Engineer: The target is a DUF1894 domain-containing protein from Archaea.

Target sequence: MTVVEFVMRKLCSGIEEFEATPKERLDINLENLESKLKNVGVQEITRLGCFLLVLFEDTGTVCHIYPNGKILIKANMKDDAEKVCKLIYELVDGQPRSLSNTSSD

Starting minibinder: MSDEEIIKKVAEEGMSGEELLDFLTKNSKDVEEAMKLLIQSGKIADKKYNKEVAKVFAEAIEKFVERNFDKLNKKDVKKLLKIYKAIKKKLN

Modelled complex:
Amino acid sequence: MTVVEFVMRKLCSGIEEFEATPKERLDINLENLESKLKNVGVQEITRLGCFLLVLFEDTGTVCHIYPNGKILIKANMKDDAEKVCKLIYELVDGQPRSLSNTSSD
Amino acid sequence: MSDEEIIKKVAEEGMSGEELLDFLTKNSKDVEEAMKLLIQSGKIADKKYNKEVAKVFAEAIEKFVERNFDKLNKKDVKKLLKIYKAIKKKLN
Repeated sequence: MTVVEFVMRKLCSGIEEFEATPKERLDINLENLESKLKNVGVQEITRLGCFLLVLFEDTGTVCHIYPNGKILIKANMKDDAEKVCKLIYELVDGQPRSLSNTSSD
Repeated sequence: MSDEEIIKKVAEEGMSGEELLDFLTKNSKDVEEAMKLLIQSGKIADKKYNKEVAKVFAEAIEKFVERNFDKLNKKDVKKLLKIYKAIKKKLN
């Protein structure tokens, strides 16, 4: 499995708020994900204790990324939220919980 | 309640970041007021008080941003992050 599948829903609490939930639970290393995001050019990333806060300046999108794979998104458009979720989950694919073929160590 | 009174209470009582946030929430009529107090007091704590007091405000900001995802816009988050980053840089 090379791509994390997720479901995204709009939150009832506000306009332009979305939640992405991975279909299978994840165990994301936030420090590793932070590094991967920086490597692809995402500049505004801050670890706020138990989650990553990411600001995407080009679209004005704000994300909270949790170790279990849940992502909370504020975006002007659903498409912006979907793009951000796809990016994040693609980077997480380098360390999915079910990817255990590193059996040599 | 003044910013200095909030900071003195943190220092004297040894509050955690979560306790500070709970205190501000109880003494504010809404999230916007709590945010303003946290920002104002956090700036003073960062500039005028020791690292241990400033650290409490950093912890409070973490919890505030998490708890209020649905109420904070991008502008609000950026203001909180500016103070948070300043404190974290000072702690390093």

Analyst: All structures and changes in binding discussed here are computed predictions, not laboratory measurements.

Engineer: What happens with binder Glu62 to Tyr and Tyr84 to Asp?

Analyst: Predicted binding is greatly reduced, so the starting design remains the reference. There, Glu62 in binder helix 4 rests against target Leu48, while Tyr84 in helix 5 covers target Thr46 and Leu48. The mutant cannot be placed reliably. A charged aspartate may suit that leucine poorly, but either edit could be responsible.

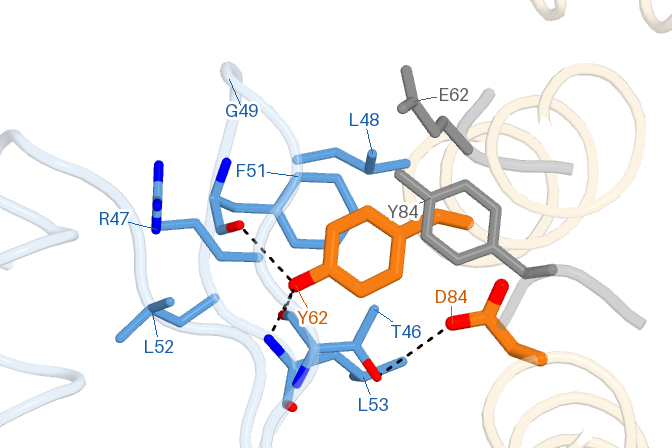
Glu62 to Tyr and Tyr84 to Asp, with old side chains gray, new ones orange, and target residues including Thr46 and Leu48 blue. Each close-up shows one of several predicted models, with close polar atoms joined by dashes; a bond that most other predictions lack is treated as absent in the text.

Engineer: What about Glu66 to Ile with Tyr84 to Leu?

Analyst: Predicted affinity decreases, and neither edit is kept. In helix 4, Glu66 lies against target Phe51 and Tyr66, whereas isoleucine meets target Leu48 and His64. Leu84 retains target Thr46 but loses Leu48. The binder shifts, forming new hydrogen bonds but breaking the salt bridge from its Lys78 to target Glu57.

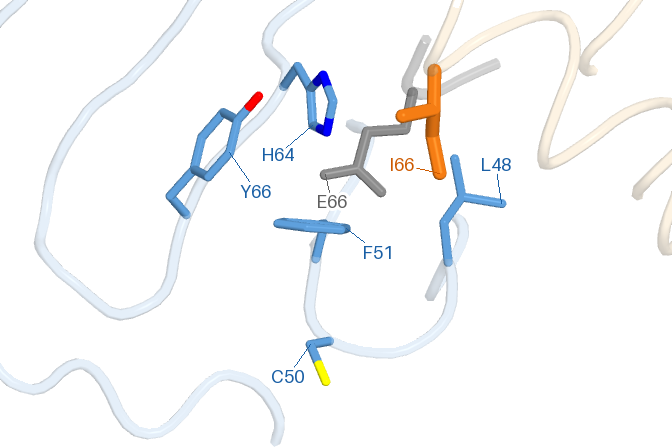
Glu66 to Ile beside target Leu48, Phe51, His64 and Tyr66.

Engineer: How does a mutant with Glu66 to Ala, Phe69 to Met and Asp70 to Ser fare?

Analyst: Predicted binding is essentially unchanged, so the reference stays. Along helix 4, Ala66 keeps target Phe51 but loses Tyr66. Met69, like phenylalanine, touches target His64, Leu72, Ile73 and Lys74, and adds Glu17. Ser70 makes backbone hydrogen bonds with target Glu17 and Lys74, which aspartate only grazes. Gains and losses may cancel.

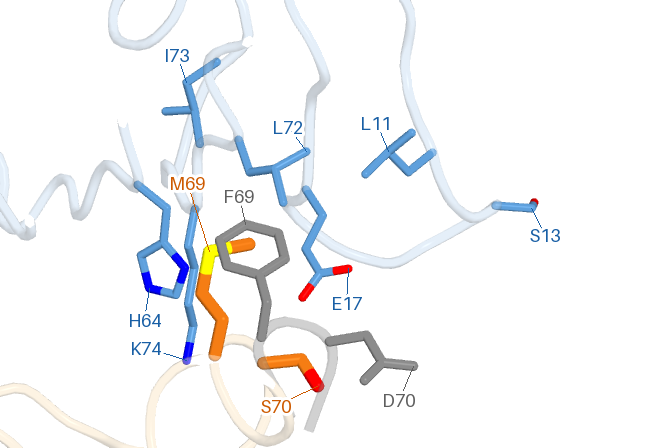
Phe69 to Met and Asp70 to Ser near target Glu17, His64, Leu72 and Lys74.

Engineer: And Glu62 to Arg together with Val65 to Ile?

Analyst: The pair reduces predicted binding and is dropped. Both helix 4 positions touch target Leu48 before and after. Elsewhere, despite some new contacts, binder Glu66 loses target Tyr66, binder Phe69 loses target Ile73, and binder Lys78 loses its salt bridge. The bulkier side chains may disturb how the helices sit.

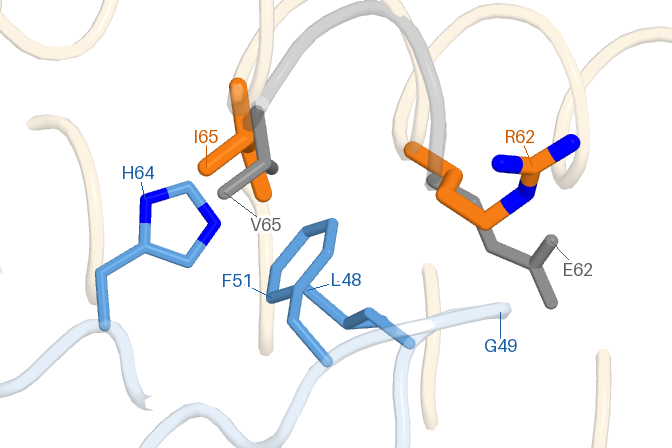
Glu62 to Arg and Val65 to Ile around target Leu48, Gly49 and Phe51.

Engineer: What does Phe69 to Met do alone?

Analyst: Predicted affinity increases, and this mutant becomes the reference. Methionine preserves the packing against target His64, Leu72, Ile73 and Lys74 and also reaches Val62. A backbone hydrogen bond with target Lys74 disappears, while binder Asp70 gains one with target Glu17. A flexible nonpolar chain probably follows these strands better than a rigid ring.

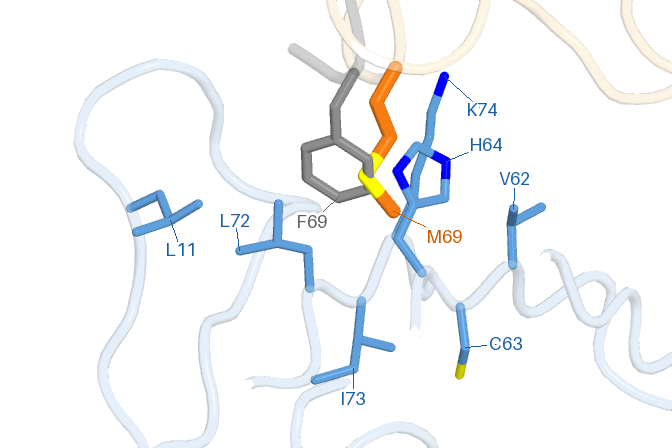
Phe69 to Met among target Val62, His64, Leu72, Ile73 and Lys74.

Engineer: What follows from binder Lys74 to Val and Leu81 to Ala?

Analyst: Predicted affinity decreases sharply, and both are discarded. In the reference's helix 5, Lys74 forms a salt bridge with target Glu57, and Leu81 sits against target Thr46, Leu48 and Leu53. No dependable arrangement emerges for the mutant. Losing a charge pair and nonpolar bulk together may be too costly here, though their shares are unknown.

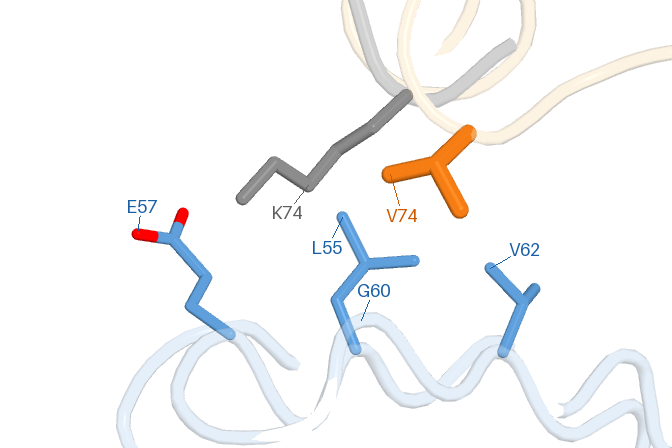
Binder Lys74 to Val near target Leu55, Glu57, Gly60 and Val62.

Engineer: How about Val65 to Ala with Val77 to Glu?

Analyst: Predicted binding is much reduced, so both valines stay. Val65 normally meets target Leu48, and Val77, in helix 5, meets target Leu55. The mutant's position is too uncertain to assign contacts. Alanine offers less nonpolar surface, and glutamate brings charge toward a leucine, so either could weaken hydrophobic packing.

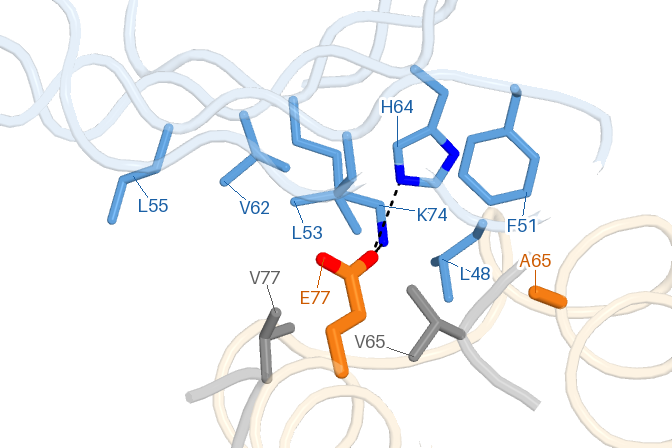
Val65 to Ala and Val77 to Glu with target Leu48, Leu53 and Leu55.

Engineer: Suppose the binder takes Glu66 to Tyr and Leu81 to Tyr?

Analyst: There is a large decrease in predicted affinity, and the reference holds. Glu66 touches target Phe51 and hydrogen-bonds to target Tyr66, while Leu81 fits against target Thr46, Leu48 and Leu53. The added rings might crowd these sites, but there is no trustworthy bound structure to confirm it.

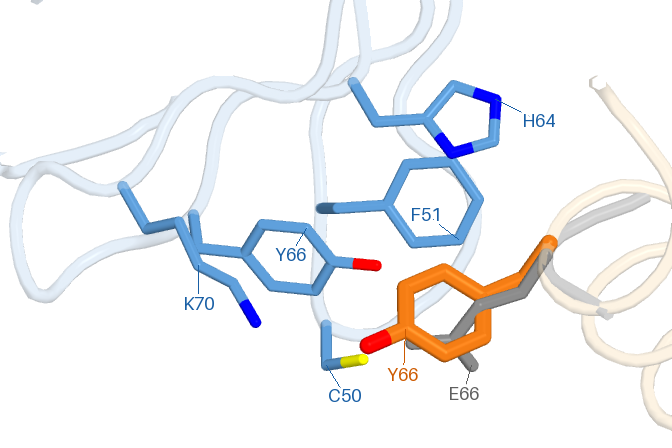
Binder Glu66 to Tyr, overlaid on the reference's pose, near target Phe51, His64 and Tyr66.

Engineer: What comes of Asp70 to Phe and Lys82 to Arg?

Analyst: Predicted binding is improved, and both edits enter the reference. Asp70 holds a negative charge near target Glu17. Phenylalanine removes that likely repulsion and lies against target Leu11, Glu17 and Lys74, while binder Met69 trades target Lys74 for Cys63. Position 82, in helix 5, has no lasting contact either way, so Phe70 is the likelier cause, though it is not isolated.

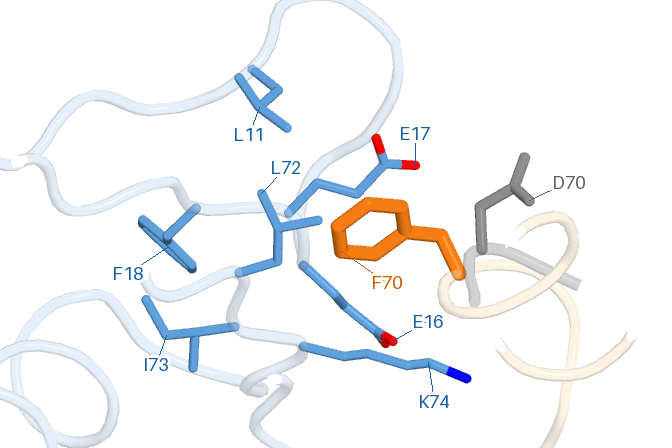
Asp70 to Phe beside target Leu11, Glu17 and Lys74.

Engineer: What about Glu66 to Gln plus Lys85 to Glu?

Analyst: Predicted affinity decreases, so neither carries forward. Gln66 retains glutamate's contact with target Phe51 and hydrogen bond to target Tyr66. Position 85, in helix 5, goes from touching target Thr46 to hydrogen-bonding with it. These contacts do not explain the decrease, although both edits alter charge.

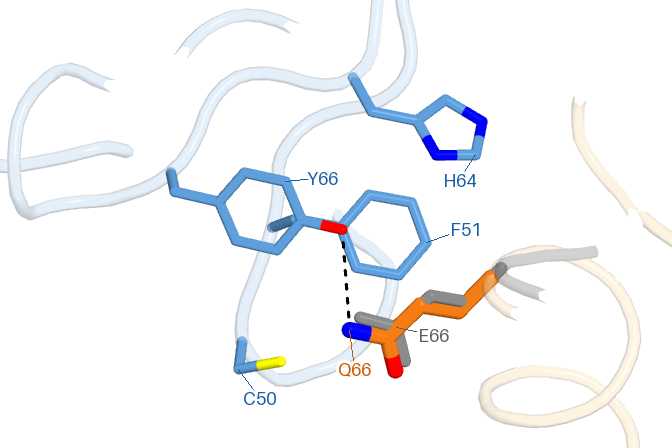
Glu66 to Gln near target Phe51, His64 and Tyr66.

Engineer: And a binder with Glu62 to Arg, Lys74 to Glu and Leu81 to Arg?

Analyst: Predicted binding is severely reduced, and the mutant is set aside. In the reference, Glu62 touches target Leu48 and hydrogen-bonds to the Gly49 backbone, Lys74 pairs with target Glu57, and Leu81 meets target Thr46 and Leu48. The mutant finds no convincing placement. Plausibly, Glu74 repels target Glu57 and the arginines suit the area around Leu48 poorly.

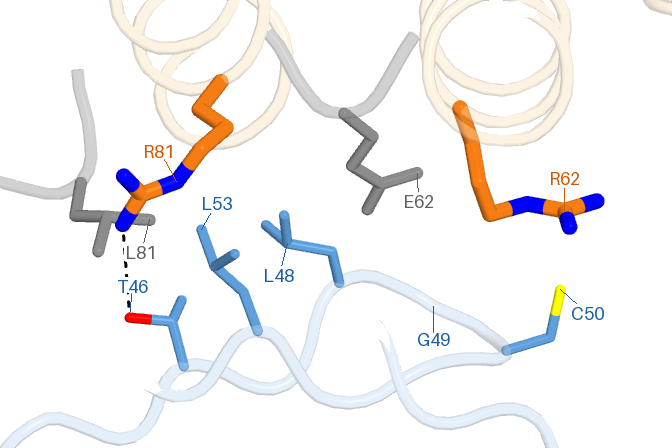
Glu62 to Arg and Leu81 to Arg around target Thr46, Leu48, Gly49 and Leu53.

Engineer: How do binder Lys74 to Ile, Leu81 to Ala and Lys85 to Arg fare?

Analyst: Predicted affinity increases, making this the reference. Ile74 gives up the salt bridge but spreads across target Leu55, Glu57, Gly60 and Val62. Arg85 still touches target Thr46, adding a hydrogen bond to it and a salt bridge with target Glu44. Ala81 loses target Leu48 and only skims Thr46 and Leu53. Since the same alanine accompanies a large loss alongside Val74, its effect may depend on compensating contacts elsewhere.

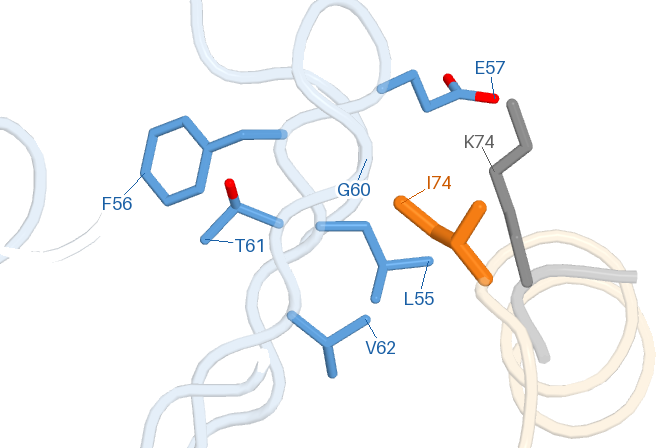
Binder Lys74 to Ile with target Leu55, Glu57, Gly60 and Val62.

Engineer: What does Glu66 to Asp do?

Analyst: It reduces predicted binding, so glutamate stays. Aspartate has the same charge, still touches target Phe51 and still hydrogen-bonds to target Tyr66. No lost contact accounts for the result. Being one carbon shorter, it may make those interactions with poorer geometry.

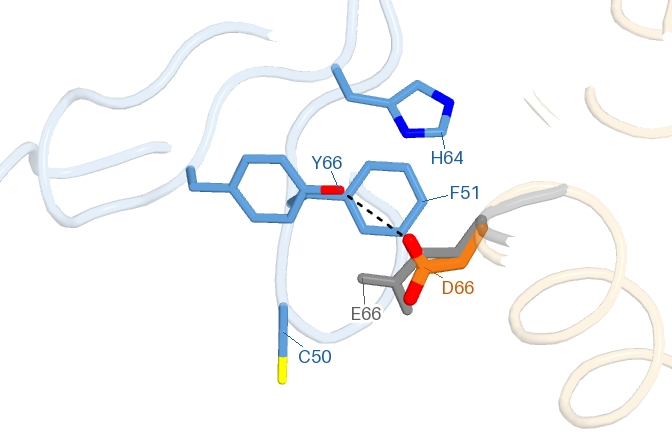
Glu66 to Asp beside target Phe51 and Tyr66.

Engineer: And Glu66 to His with Asn73 to Ser?

Analyst: Predicted affinity decreases, and the reference stands. Histidine also preserves the contacts with target Phe51 and Tyr66. Asn73, in the loop between the binder's contacting helices, just brushes target Lys74, and serine makes no consistent contact. These small differences leave the cause unclear.

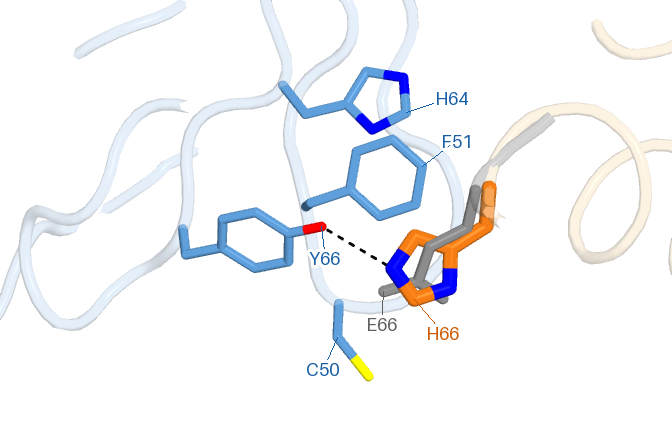
Glu66 to His near target Phe51, His64 and Tyr66.

Engineer: What is the effect of Glu62 to Phe?

Analyst: Predicted binding is greatly reduced, and the edit is rejected. Glu62 leans on target Leu48, while the mutant cannot be positioned with confidence. A neighboring leucine evidently does not guarantee a home for a ring. Glutamate may fit because its carbon stem packs while its tip stays in polar surroundings.

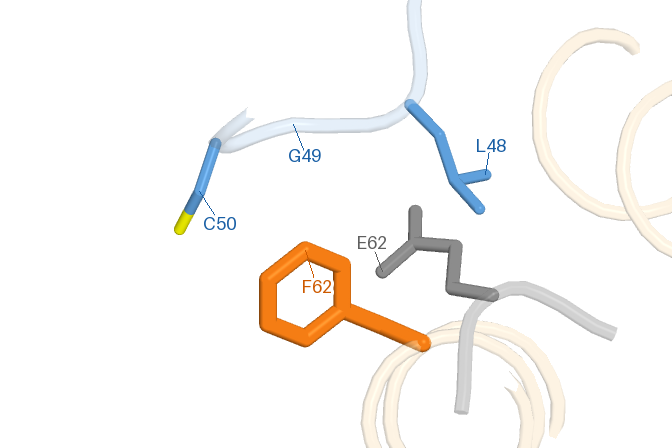
Glu62 to Phe beside target Leu48, Gly49 and Cys50.

Engineer: How about Ile74 to Thr, Lys78 to Arg and Tyr84 to Trp?

Analyst: Predicted affinity decreases steeply, and none is kept. Thr74 scarcely reaches target Leu55 and Val62, which isoleucine covers. Arg78 forms salt bridges with target Glu44 and Glu57 but loses lysine's packing, including on Leu55, and binder Arg85 loses its own bridge to Glu44. Trp84 keeps target Leu48 but exchanges Thr46 for Arg47. Thinner packing along helix 5 is a plausible cause.

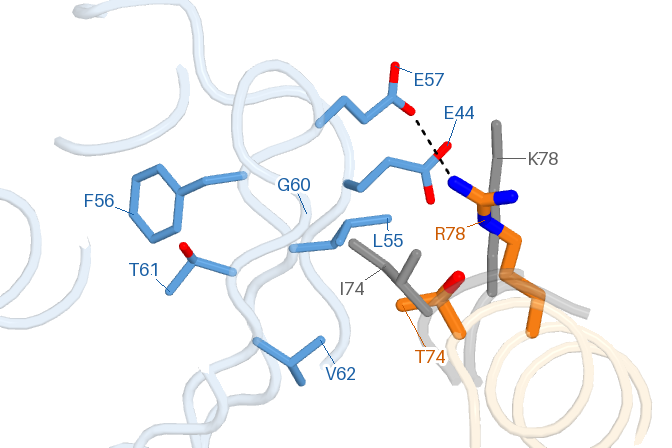
Ile74 to Thr and Lys78 to Arg near target Glu44, Leu55, Glu57 and Val62.

Engineer: What happens with Phe70 to Leu?

Analyst: Predicted binding is strongly reduced, so phenylalanine remains. Leucine still meets target Glu17 and Lys74 but misses Leu11, and binder Met69 loses target Cys63. This suggests that being uncharged and nonpolar is insufficient here, and that the ring's reach matters.

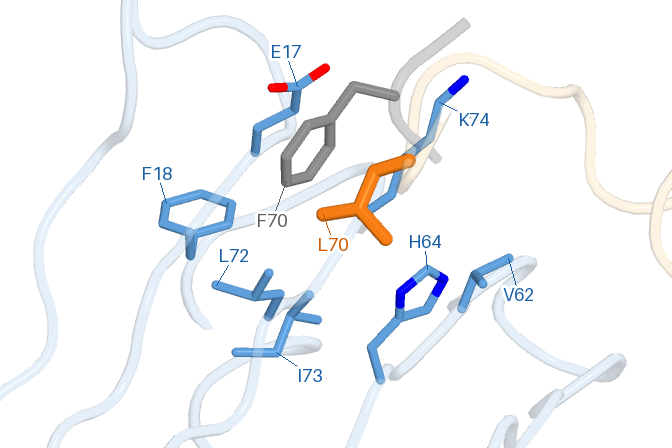
Phe70 to Leu with target Glu17, Leu72 and Lys74.

Engineer: Which design is best overall?

Analyst: The one carrying Phe69 to Met, Asp70 to Phe, Lys74 to Ile, Leu81 to Ala, Lys82 to Arg and Lys85 to Arg. Its predicted binding is greatly improved over the start, and its interface is modelled with confidence.

Final sequence: MSDEEIIKKVAEEGMSGEELLDFLTKNSKDVEEAMKLLIQSGKIADKKYNKEVAKVFAEAIEKFVERNMFKLNIKDVKKLARIYRAIKKKLN

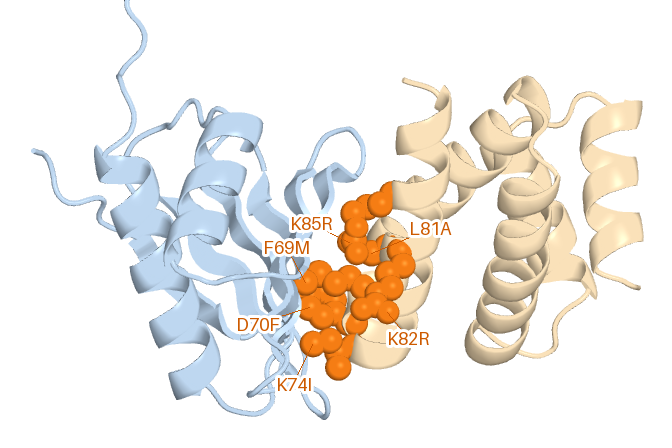
The whole final complex, with the target pale blue, the binder pale orange, and side chains that differ from the start as orange spheres.

Engineer: What does this target want from a binder?

Analyst: The predictions favor two helices laying nonpolar side chains across its strands, supported by polar contacts. On helix 4, the clearest preferences are flexible Met69 against target Val62, His64 and Leu72, and aromatic Phe70 reaching target Leu11. Glutamate is favored at binder position 62, beside target Leu48, and at 66, beside target Phe51 and Tyr66.

The remaining evidence comes from combined edits. It favors nonpolar Ile74 over target Leu55 and Val62, and positive Lys78 and Arg85 opposite target Glu57 and Glu44. Binder Val65, Val77 and Tyr84 cover the target's Leu48 and Leu53 patch, and in that setting position 81 can be small.

Single edits argue against phenylalanine at binder position 62, aspartate at 66 and leucine at 70. With less certainty, the predictions also disfavor arginine at 62, threonine or glutamate at 74, tyrosine at 81, and charges at 77, 81 or 84, facing the target's leucines.